# Designing a nanobody around a pair of opposite charges

A glutamate on a strand gives this site its character. It is an acidic residue with an arginine nearby, so a binder can find a partner for a positive charge and one for a negative charge in almost the same place. The target is an NTP pyrophosphohydrolase from the bacterial phylum Chloroflexota, and the sequence shown may be only one domain of it. The binder is a nanobody, a single antibody domain that makes contact largely through three loops, CDR1 to CDR3.

Nothing here was measured: the structures and the binding effects are all computational predictions.

Target sequence: MDINQNKKIIASGGVIYRKNNGGEIIICHRTKTNLYALPKGKSENGENLENTALREVLEETGLQCKIIKSIGTIEYLVPQEGKYLPKEVTFFLMEIIGGNLENHDHEFDTVQWIEIQYAKSILTFESESDIVSRIIESESIT

Starting nanobody: QVQLVESGGGLVQAGGSLRLSCAASGSIFSGNGVGWYRQAPGKQRELVAAIINPGRIIYADSVKGRFTLSRDNAKNTVYLQMNSLKPEDTAVYYCNVKGDDDYWGQGTQVTVSS

Computed backbone of the complex, before any changes:
Amino acid sequence: MDINQNKKIIASGGVIYRKNNGGEIIICHRTKTNLYALPKGKSENGENLENTALREVLEETGLQCKIIKSIGTIEYLVPQEGKYLPKEVTFFLMEIIGGNLENHDHEFDTVQWIEIQYAKSILTFESESDIVSRIIESESIT
Amino acid sequence: QVQLVESGGGLVQAGGSLRLSCAASGSIFSGNGVGWYRQAPGKQRELVAAIINPGRIIYADSVKGRFTLSRDNAKNTVYLQMNSLKPEDTAVYYCNVKGDDDYWGQGTQVTVSS
């Protein structure tokens, strides 16, 4: 496995949470790759992780959010040009303060609320499922 | 806005079958989750089955293999086929659409006698 250790993708995103039905979060889906993922994206020059997360969430989900707390950082490998790059993603717990789902961009084909209890089995990457598990354990979600 | 109307509930003996329908009065946004919940007396409302776009279906463990969720987009209707019913399936069943706001039907009673 060829890994390019000198290039690392830095990204951040959000677990957008609401209390409906014992807890629901936003999960995004890209049909071409059948990818179920949390909303996230790469940092831009001069952008801190919090602002990256809020911007990407707004763009990808149409939702304006506020950050409640940092959940944690995950790292995994993504394929690029015959090699693999490490990608580091920091996730924040978020609440909605505005926006509408219909205003999401074209990054994902669908953006939808899913009960947090089932979100773990839906997410394509186990590392993102682990992020969701941390929220379930810490927020006493039932 | 969207209005949801459930039908098909009733009284049935254990081992029997029922088919629930949920018709929407407006177009269901294709990006929204659609599904069935149930609530028994004294219990919290729980998910029974849901369609995750573009077509993945999740089921509660207690109903897997017995219940089948389907959708007819032309009729703006979702169906819950419930087979091999058990007394513990007794509940009010609600149709739900998860958009910017939650939309709920009024519920339909399912009673399974032993």

Residues are numbered sequentially along each chain. The glutamate is target Glu24, and the arginine is target Arg18. In the starting model, binder Lys98 in CDR3 forms a salt bridge with Glu24, while binder Asp102 pairs with Arg18 but also lies close to Glu24, a like charge. CDR2 runs along target residues such as His29, Gln112 and Ile122. Each design below was compared with the parent sequence, meaning the best one so far.

## 1. Pro54 to Asn

Pro54 is in CDR2, where it packed against target His29. The replacement exchanged a compact, nonpolar ring for a polar amide.

Predicted annotation for Pro54 to Asn: strongly affinity-reducing. The parent sequence stayed as it was. The model did not settle on a reliable placement for this design, so there are no new contacts to read and no clear reason to offer.

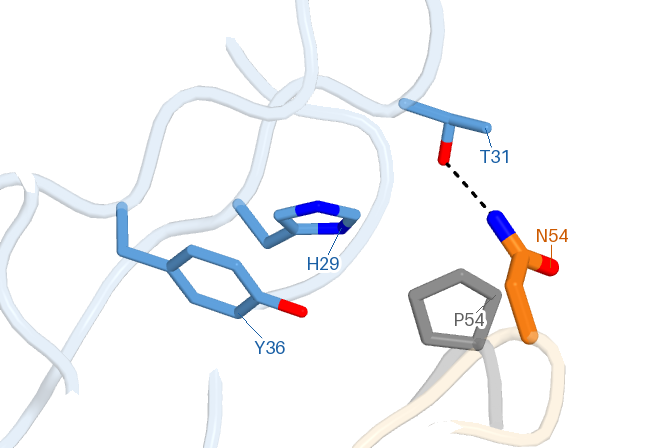
Pro54 to Asn, with the old side chain in gray, the new one in orange and target residues His29, Thr31 and Tyr36 in blue. These views use one predicted model apiece and draw its polar contacts as dashes; only those that persist from model to model count as bonds in the text.

## 2. Pro54 to Leu

The same proline, still resting on target His29, was next replaced by leucine, which is nonpolar but longer and more flexible.

It seems that the Pro54 to Leu variant is predicted to bind the target far less strongly than the parent sequence, which was kept. Again the modelled complex was not dependable enough to show contacts. Since leucine is nonpolar, a loss of greasy character alone probably does not account for the results at this position.

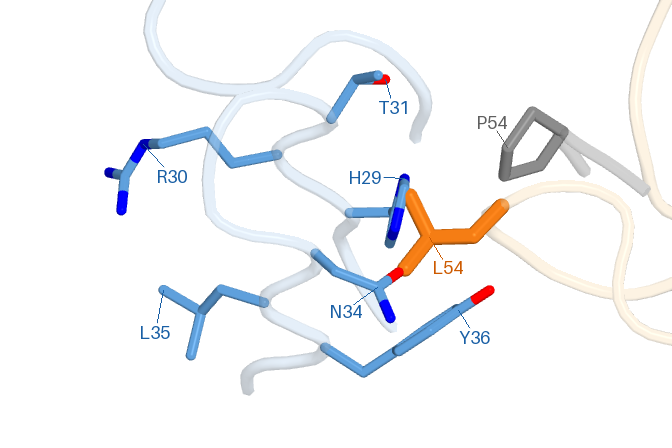
Pro54 to Leu, laid onto the earlier design's pose, near target residues His29, Tyr36 and Leu35.

## 3. Lys98 to Tyr

Lys98 in CDR3 made the salt bridge with target Glu24 and also packed against target Trp113. Tyrosine brought an aromatic ring but no positive charge.

With Tyr98 in place, the binder was predicted to underperform the parent sequence by a wide margin, and the lysine stayed. No trustworthy pose emerged. A likely reason is that tyrosine cannot supply the charge that Glu24 had been paired with.

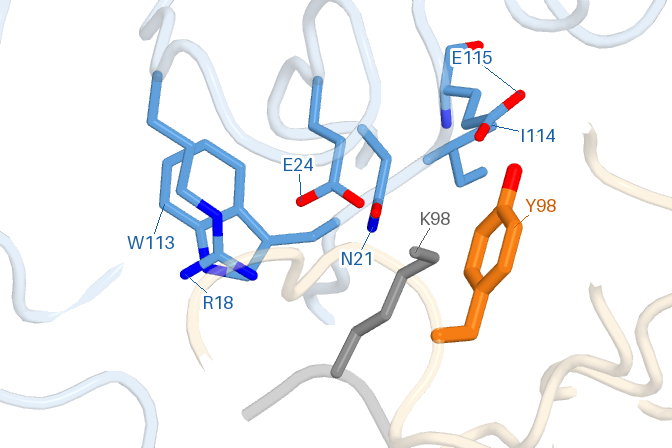
Lys98 to Tyr, laid onto the earlier design's pose, near target residues Glu24, Trp113 and Arg18.

## 4. Asp100 to Asn

Asp100, also in CDR3, packed on target Asn100, and its side chain hydrogen-bonded to the backbone of target Leu101. Its own backbone bonded to target Arg18. The replacement kept nearly the same size but removed the negative charge.

Predicted annotation for Asp100 to Asn: strongly affinity-enhancing. This design became the new parent sequence. The binder's Asn100 kept its bond to the Leu101 backbone, packed on Leu101 and gained a hydrogen bond to target Asn100, although the backbone bond to Arg18 was no longer seen. A neutral amide probably suits this polar, uncharged spot better than a carboxylate.

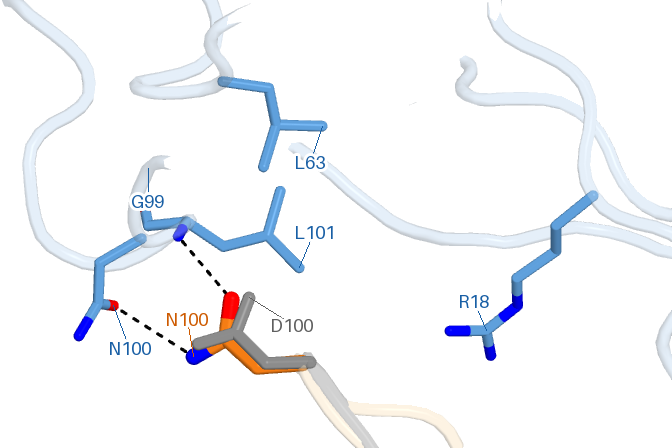
Asp100 to Asn, with target residues Asn100, Leu101 and Arg18.

## 5. Ile52 to Thr with Asn100 to Leu

Two replacements were made together. Ile52 in CDR2 packed on target Ile114 and Ile122, and threonine is smaller and more polar. Binder Asn100 had the contacts just described, and leucine cannot form side-chain hydrogen bonds.

It seems that the double variant is predicted to bind far less strongly than the parent sequence, which was retained. The model gave no reliable pose, and the pair alone cannot show which replacement did the harm.

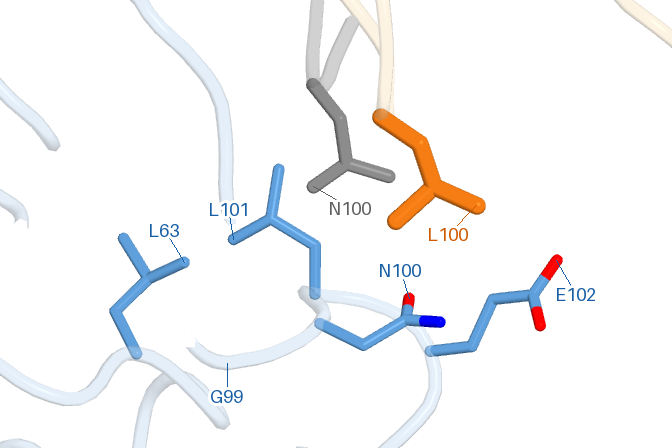
Asn100 to Leu from the double design, with target residues Asn100, Leu101 and Leu63.

## 6. Asn100 to Gln

Here the binder's Asn100, bonded to target Asn100 and the Leu101 backbone, became glutamine. The amide remained, on a longer side chain.

With Gln100 in place, the binder was predicted to underperform the parent sequence, a plain loss rather than a drastic one, and Asn100 was kept. Glutamine bonded to the backbones of target Gly99 and Leu101 but lost the hydrogen bond to the Asn100 side chain. The extra length probably fits less well.

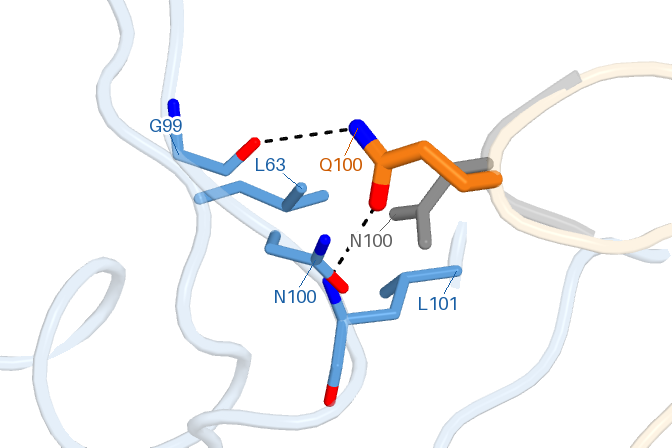
Asn100 to Gln, with target residues Gly99, Asn100 and Leu101.

## 7. Lys98 to Ala

Lys98, with its salt bridge to target Glu24 and its packing on Trp113, was cut back to a small, uncharged alanine.

Predicted annotation for Lys98 to Ala: strongly affinity-reducing. The parent sequence did not change. There was once more no dependable pose. Alanine and tyrosine differ greatly in size but both lack a positive charge, which fits the idea that the charge matters here.

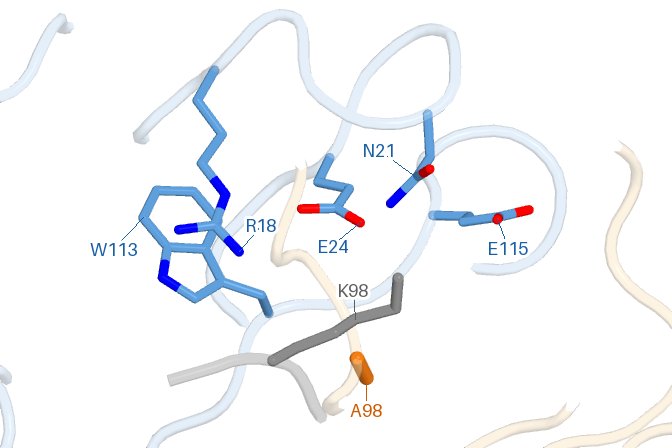
Lys98 to Ala, laid onto the earlier design's pose, near target residues Glu24, Trp113 and Arg18.

## 8. Asn100 to Val

The binder's Asn100, with the same bonds to target Asn100 and the Leu101 backbone, was then replaced by valine, a compact side chain that can pack but cannot hydrogen-bond.

It seems that the Asn100 to Val variant is predicted to bind the target far less strongly than the parent sequence, so asparagine remained. Valine still packed on target Asn100 and Leu101, but the side-chain hydrogen bonds were gone. Packing alone was probably not enough in this polar spot.

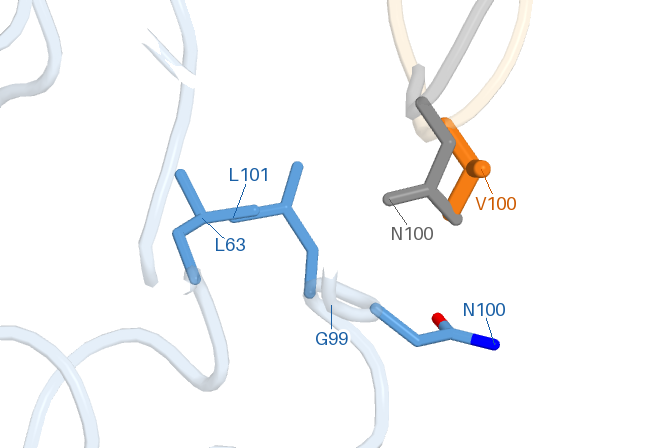
Asn100 to Val, with target residues Asn100, Leu101 and Gly99.

## 9. Asn100 to Leu

This design tested the leucine from design 5 without the change at Ile52. Again it took the place of an asparagine that bonded to target Asn100 and the Leu101 backbone.

With Leu100 in place, the binder was predicted to fall far behind the parent sequence, which was kept. The only contact modelled at this position was a backbone hydrogen bond to target Arg18. The loss of side-chain polarity is the likely reason, and leucine alone is enough to bring a large predicted loss. The effect of Ile52 to Thr is still unknown.

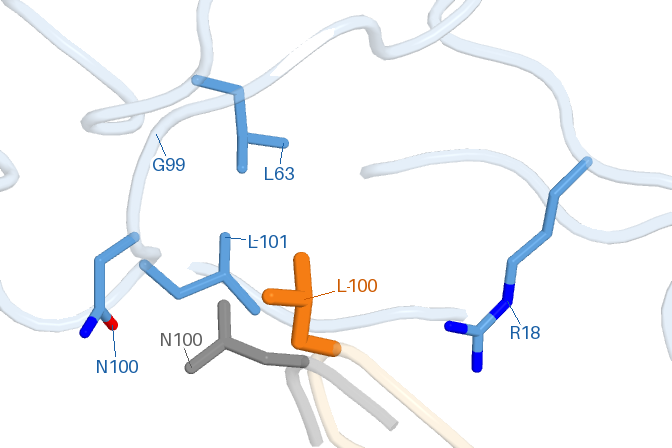
Asn100 to Leu, with target residues Asn100, Leu101 and Arg18.

## 10. Gly55 to Asp with Arg56 to Lys

Both replacements were in CDR2. Gly55 had no steady contact with the target. Arg56 hydrogen-bonded to the backbone of target Ser121 and packed on Ile122.

Predicted annotation for the pair: affinity-enhancing, a plain gain. Both changes were carried into the new parent sequence. Lys56 packed on target Tyr36 and Ile122, and Asp55 came only lightly near Tyr36. Neighboring Asn53 gained a side-chain hydrogen bond to target Gln112 but lost its packing on Thr110. The two changes were never separated, so neither can be credited.

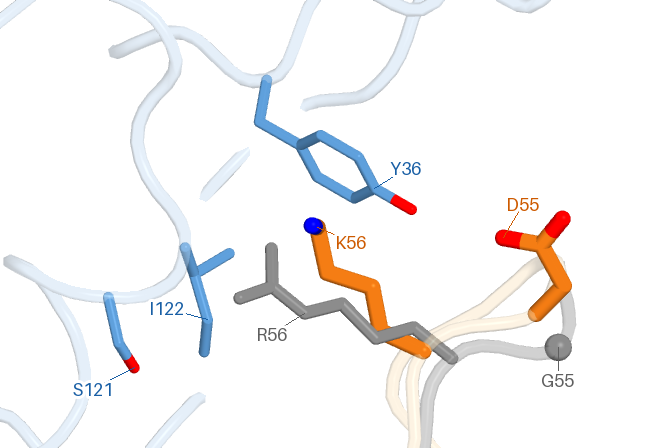
Gly55 to Asp and Arg56 to Lys, with target residues Tyr36, Ser121 and Ile122.

## 11. Gly31 to Glu with Asn100 to Leu

Gly31 in CDR1 made only slight contact with target Thr110, Val111 and Gln112, and glutamate added bulk and negative charge. The second replacement put leucine at position 100 again, now in the newer parent sequence.

It seems that this variant is predicted to bind less strongly than the parent sequence, which was left unchanged. Glu31 had no steady contact, and Leu100 kept only the backbone bond to target Arg18. The leucine's earlier result alone could explain the loss, so Glu31 cannot be judged.

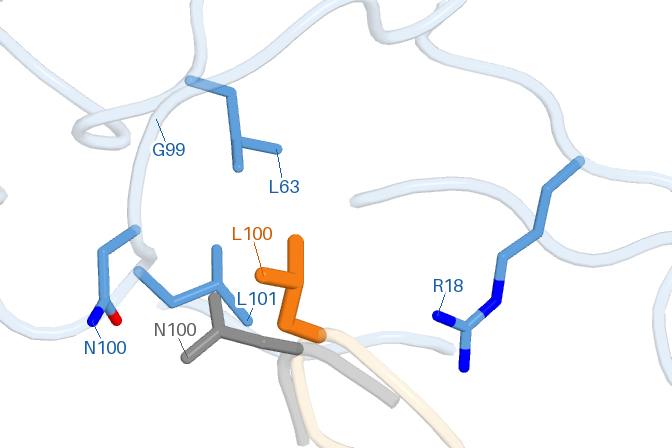
Asn100 to Leu from the double design, with target residues Asn100, Leu101 and Arg18.

## 12. Asp102 to Glu

Asp102 in CDR3 formed a salt bridge with target Arg18 and hydrogen bonds to Asn20 and Asn21, despite lying near Glu24. Glutamate kept the charge on a longer side chain.

With Glu102 in place, the binder was predicted to roughly match the parent sequence, and Asp102 was kept. The bonds to Asn20 and Asn21 remained, but the salt bridge disappeared, as did the binder Asn100 bond to target Asn100 and the packing of Trp104 on Asn21. The contacts alone do not explain why so little changed.

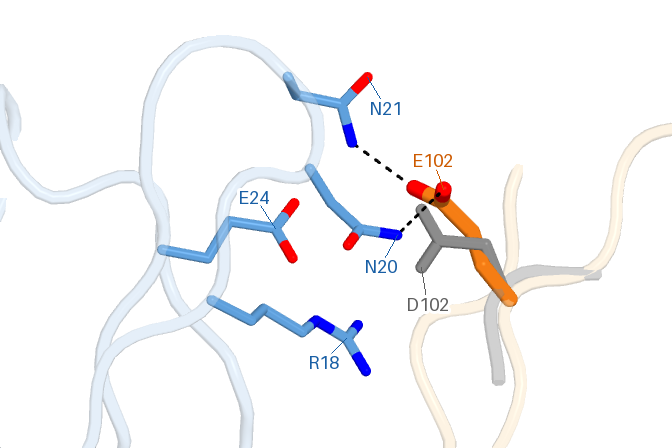
Asp102 to Glu, with target residues Arg18, Asn20, Asn21 and Glu24.

## 13. Gly33 to Thr

Gly33 in CDR1 lay beside target Gln112 with little contact. Threonine added a small side chain with a hydroxyl group.

Predicted annotation for Gly33 to Thr: affinity-enhancing, a plain gain, and Thr33 joined the parent sequence. The new side chain hydrogen-bonded to Gln112 and to the backbone of target Trp113, while Ile52 now packed on Gln112. A small polar group probably suits this previously underused spot.

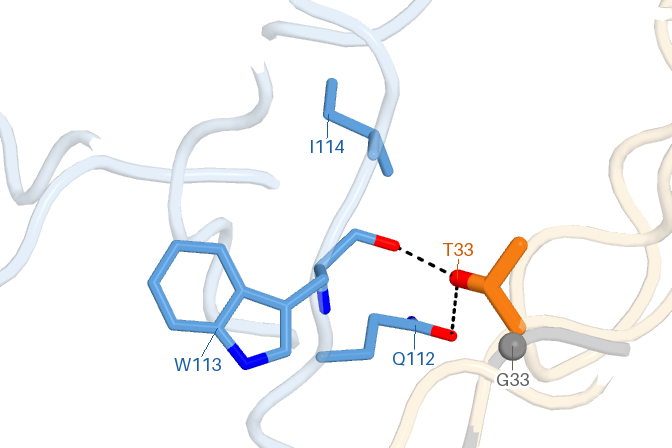
Gly33 to Thr, with target residues Gln112, Trp113 and Ile114.

## 14. Asn53 to Gln

Asn53 in CDR2 made backbone hydrogen bonds to target Tyr36 and Gln112, plus a side-chain bond to Gln112. Glutamine lengthened the side chain but kept its amide.

It seems that the Asn53 to Gln variant is predicted to bind about as strongly as the parent sequence, which stayed in place. The backbone bonds survived, and packing on Gln112 replaced the side-chain bond. That exchange may be why the prediction barely moved.

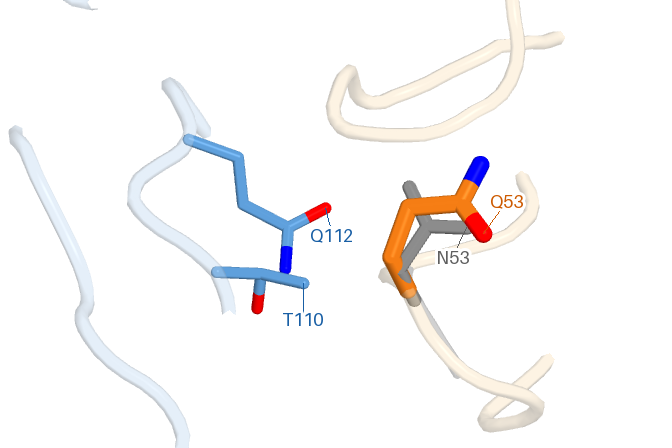
Asn53 to Gln, with target residues Thr110 and Gln112.

## 15. Asn32 to Arg

Asn32 in CDR1 made only slight contact with target Gln112. Arginine brought length and a positive charge.

With Arg32 in place, the binder was predicted to match the parent sequence closely, and Asn32 was retained. Arg32 formed a salt bridge with target Glu102, but binder Asp102 lost its hydrogen bonds to target Asn20 and Asn21. The new charge pair may have been offset by those losses.

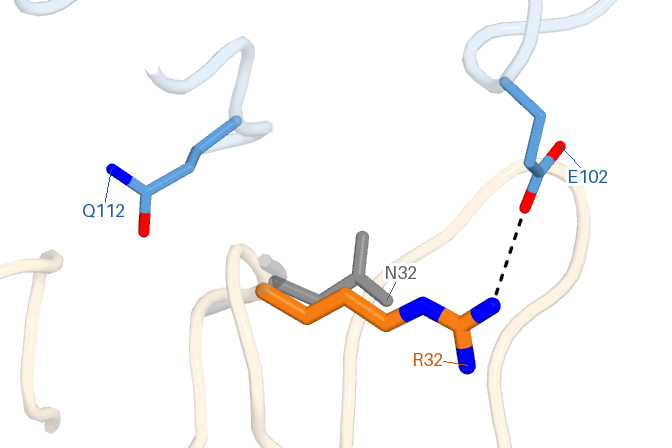
Asn32 to Arg, with target residues Glu102 and Gln112.

## 16. Pro54 to Gly with Asn100 to Asp

Pro54, packed on target His29, became glycine. At the same time, binder Asn100, bonded to target Asn100 and the Leu101 backbone, returned to the aspartate of the starting sequence.

Predicted annotation for the pair: affinity-reducing, a plain loss, so the parent sequence stood. Gly54 had no steady contact. Asp100 kept its packing and its bond to the Leu101 backbone but lost the hydrogen bond to target Asn100, and Ile52 no longer packed on Gln112. The shares of the two changes cannot be separated.

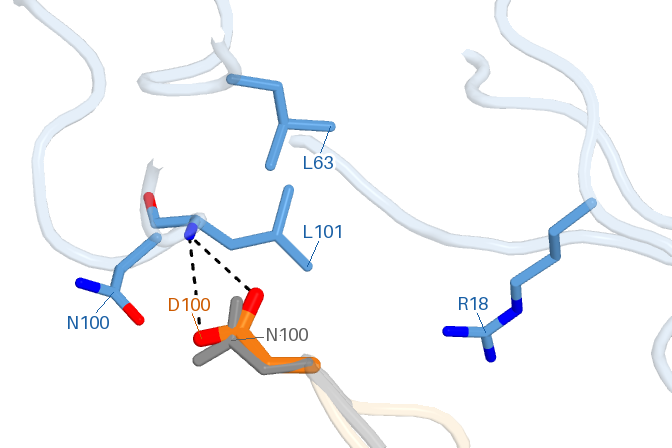
Asn100 to Asp from the double design, with target residues Asn100, Leu101 and Arg18.

## The final sequence

The best-ranked sequence was the parent established in design 13. It carries Gly33 to Thr, Gly55 to Asp, Arg56 to Lys and Asp100 to Asn, and is predicted to bind far more strongly than the starting nanobody.

Final nanobody: QVQLVESGGGLVQAGGSLRLSCAASGSIFSGNTVGWYRQAPGKQRELVAAIINPDKIIYADSVKGRFTLSRDNAKNTVYLQMNSLKPEDTAVYYCNVKGNDDYWGQGTQVTVSS

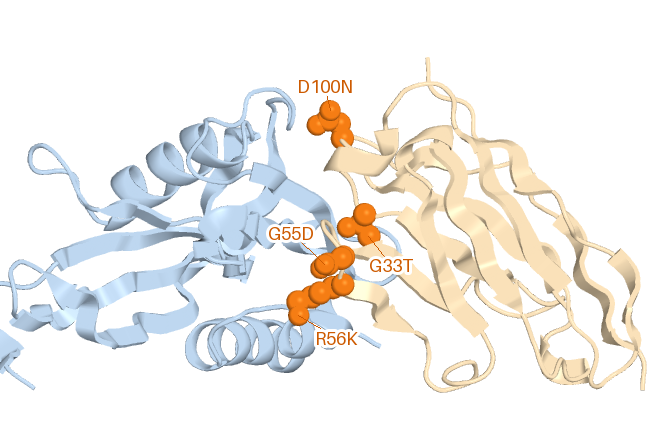
The whole final complex, with the target in pale blue, the binder in pale orange and the side chains that differ from the start as orange spheres.

## What this target wants from a binder

The predictions favor a positive charge at binder position 98 to meet target Glu24, since neither an aromatic nor a small uncharged side chain could replace lysine. At position 100 they favor asparagine, a short, neutral amide facing target Asn100 and Leu101. Glutamine was predicted to be worse there, valine and leucine much worse, and aspartate much weaker in the starting sequence.

In CDR2, proline at 54 is the safest choice beside target His29. Asparagine and leucine each brought large predicted losses, while glycine was tested only alongside another change. Asp55 and Lys56 are favored as a pair. Position 53 tolerates either asparagine or glutamine next to Gln112. Ile52 packs on nonpolar target residues, but its importance was never isolated.

In CDR1, threonine at 33 is favored for its polar contacts with Gln112 and Trp113, while arginine at 32 offers no clear predicted advantage. At position 102, an acid of either length was predicted to serve about equally well near Arg18, Asn20 and Asn21. The main things to avoid, on these predictions, are losing the positive charge at 98, placing a greasy side chain at 100 and replacing Pro54 without good reason.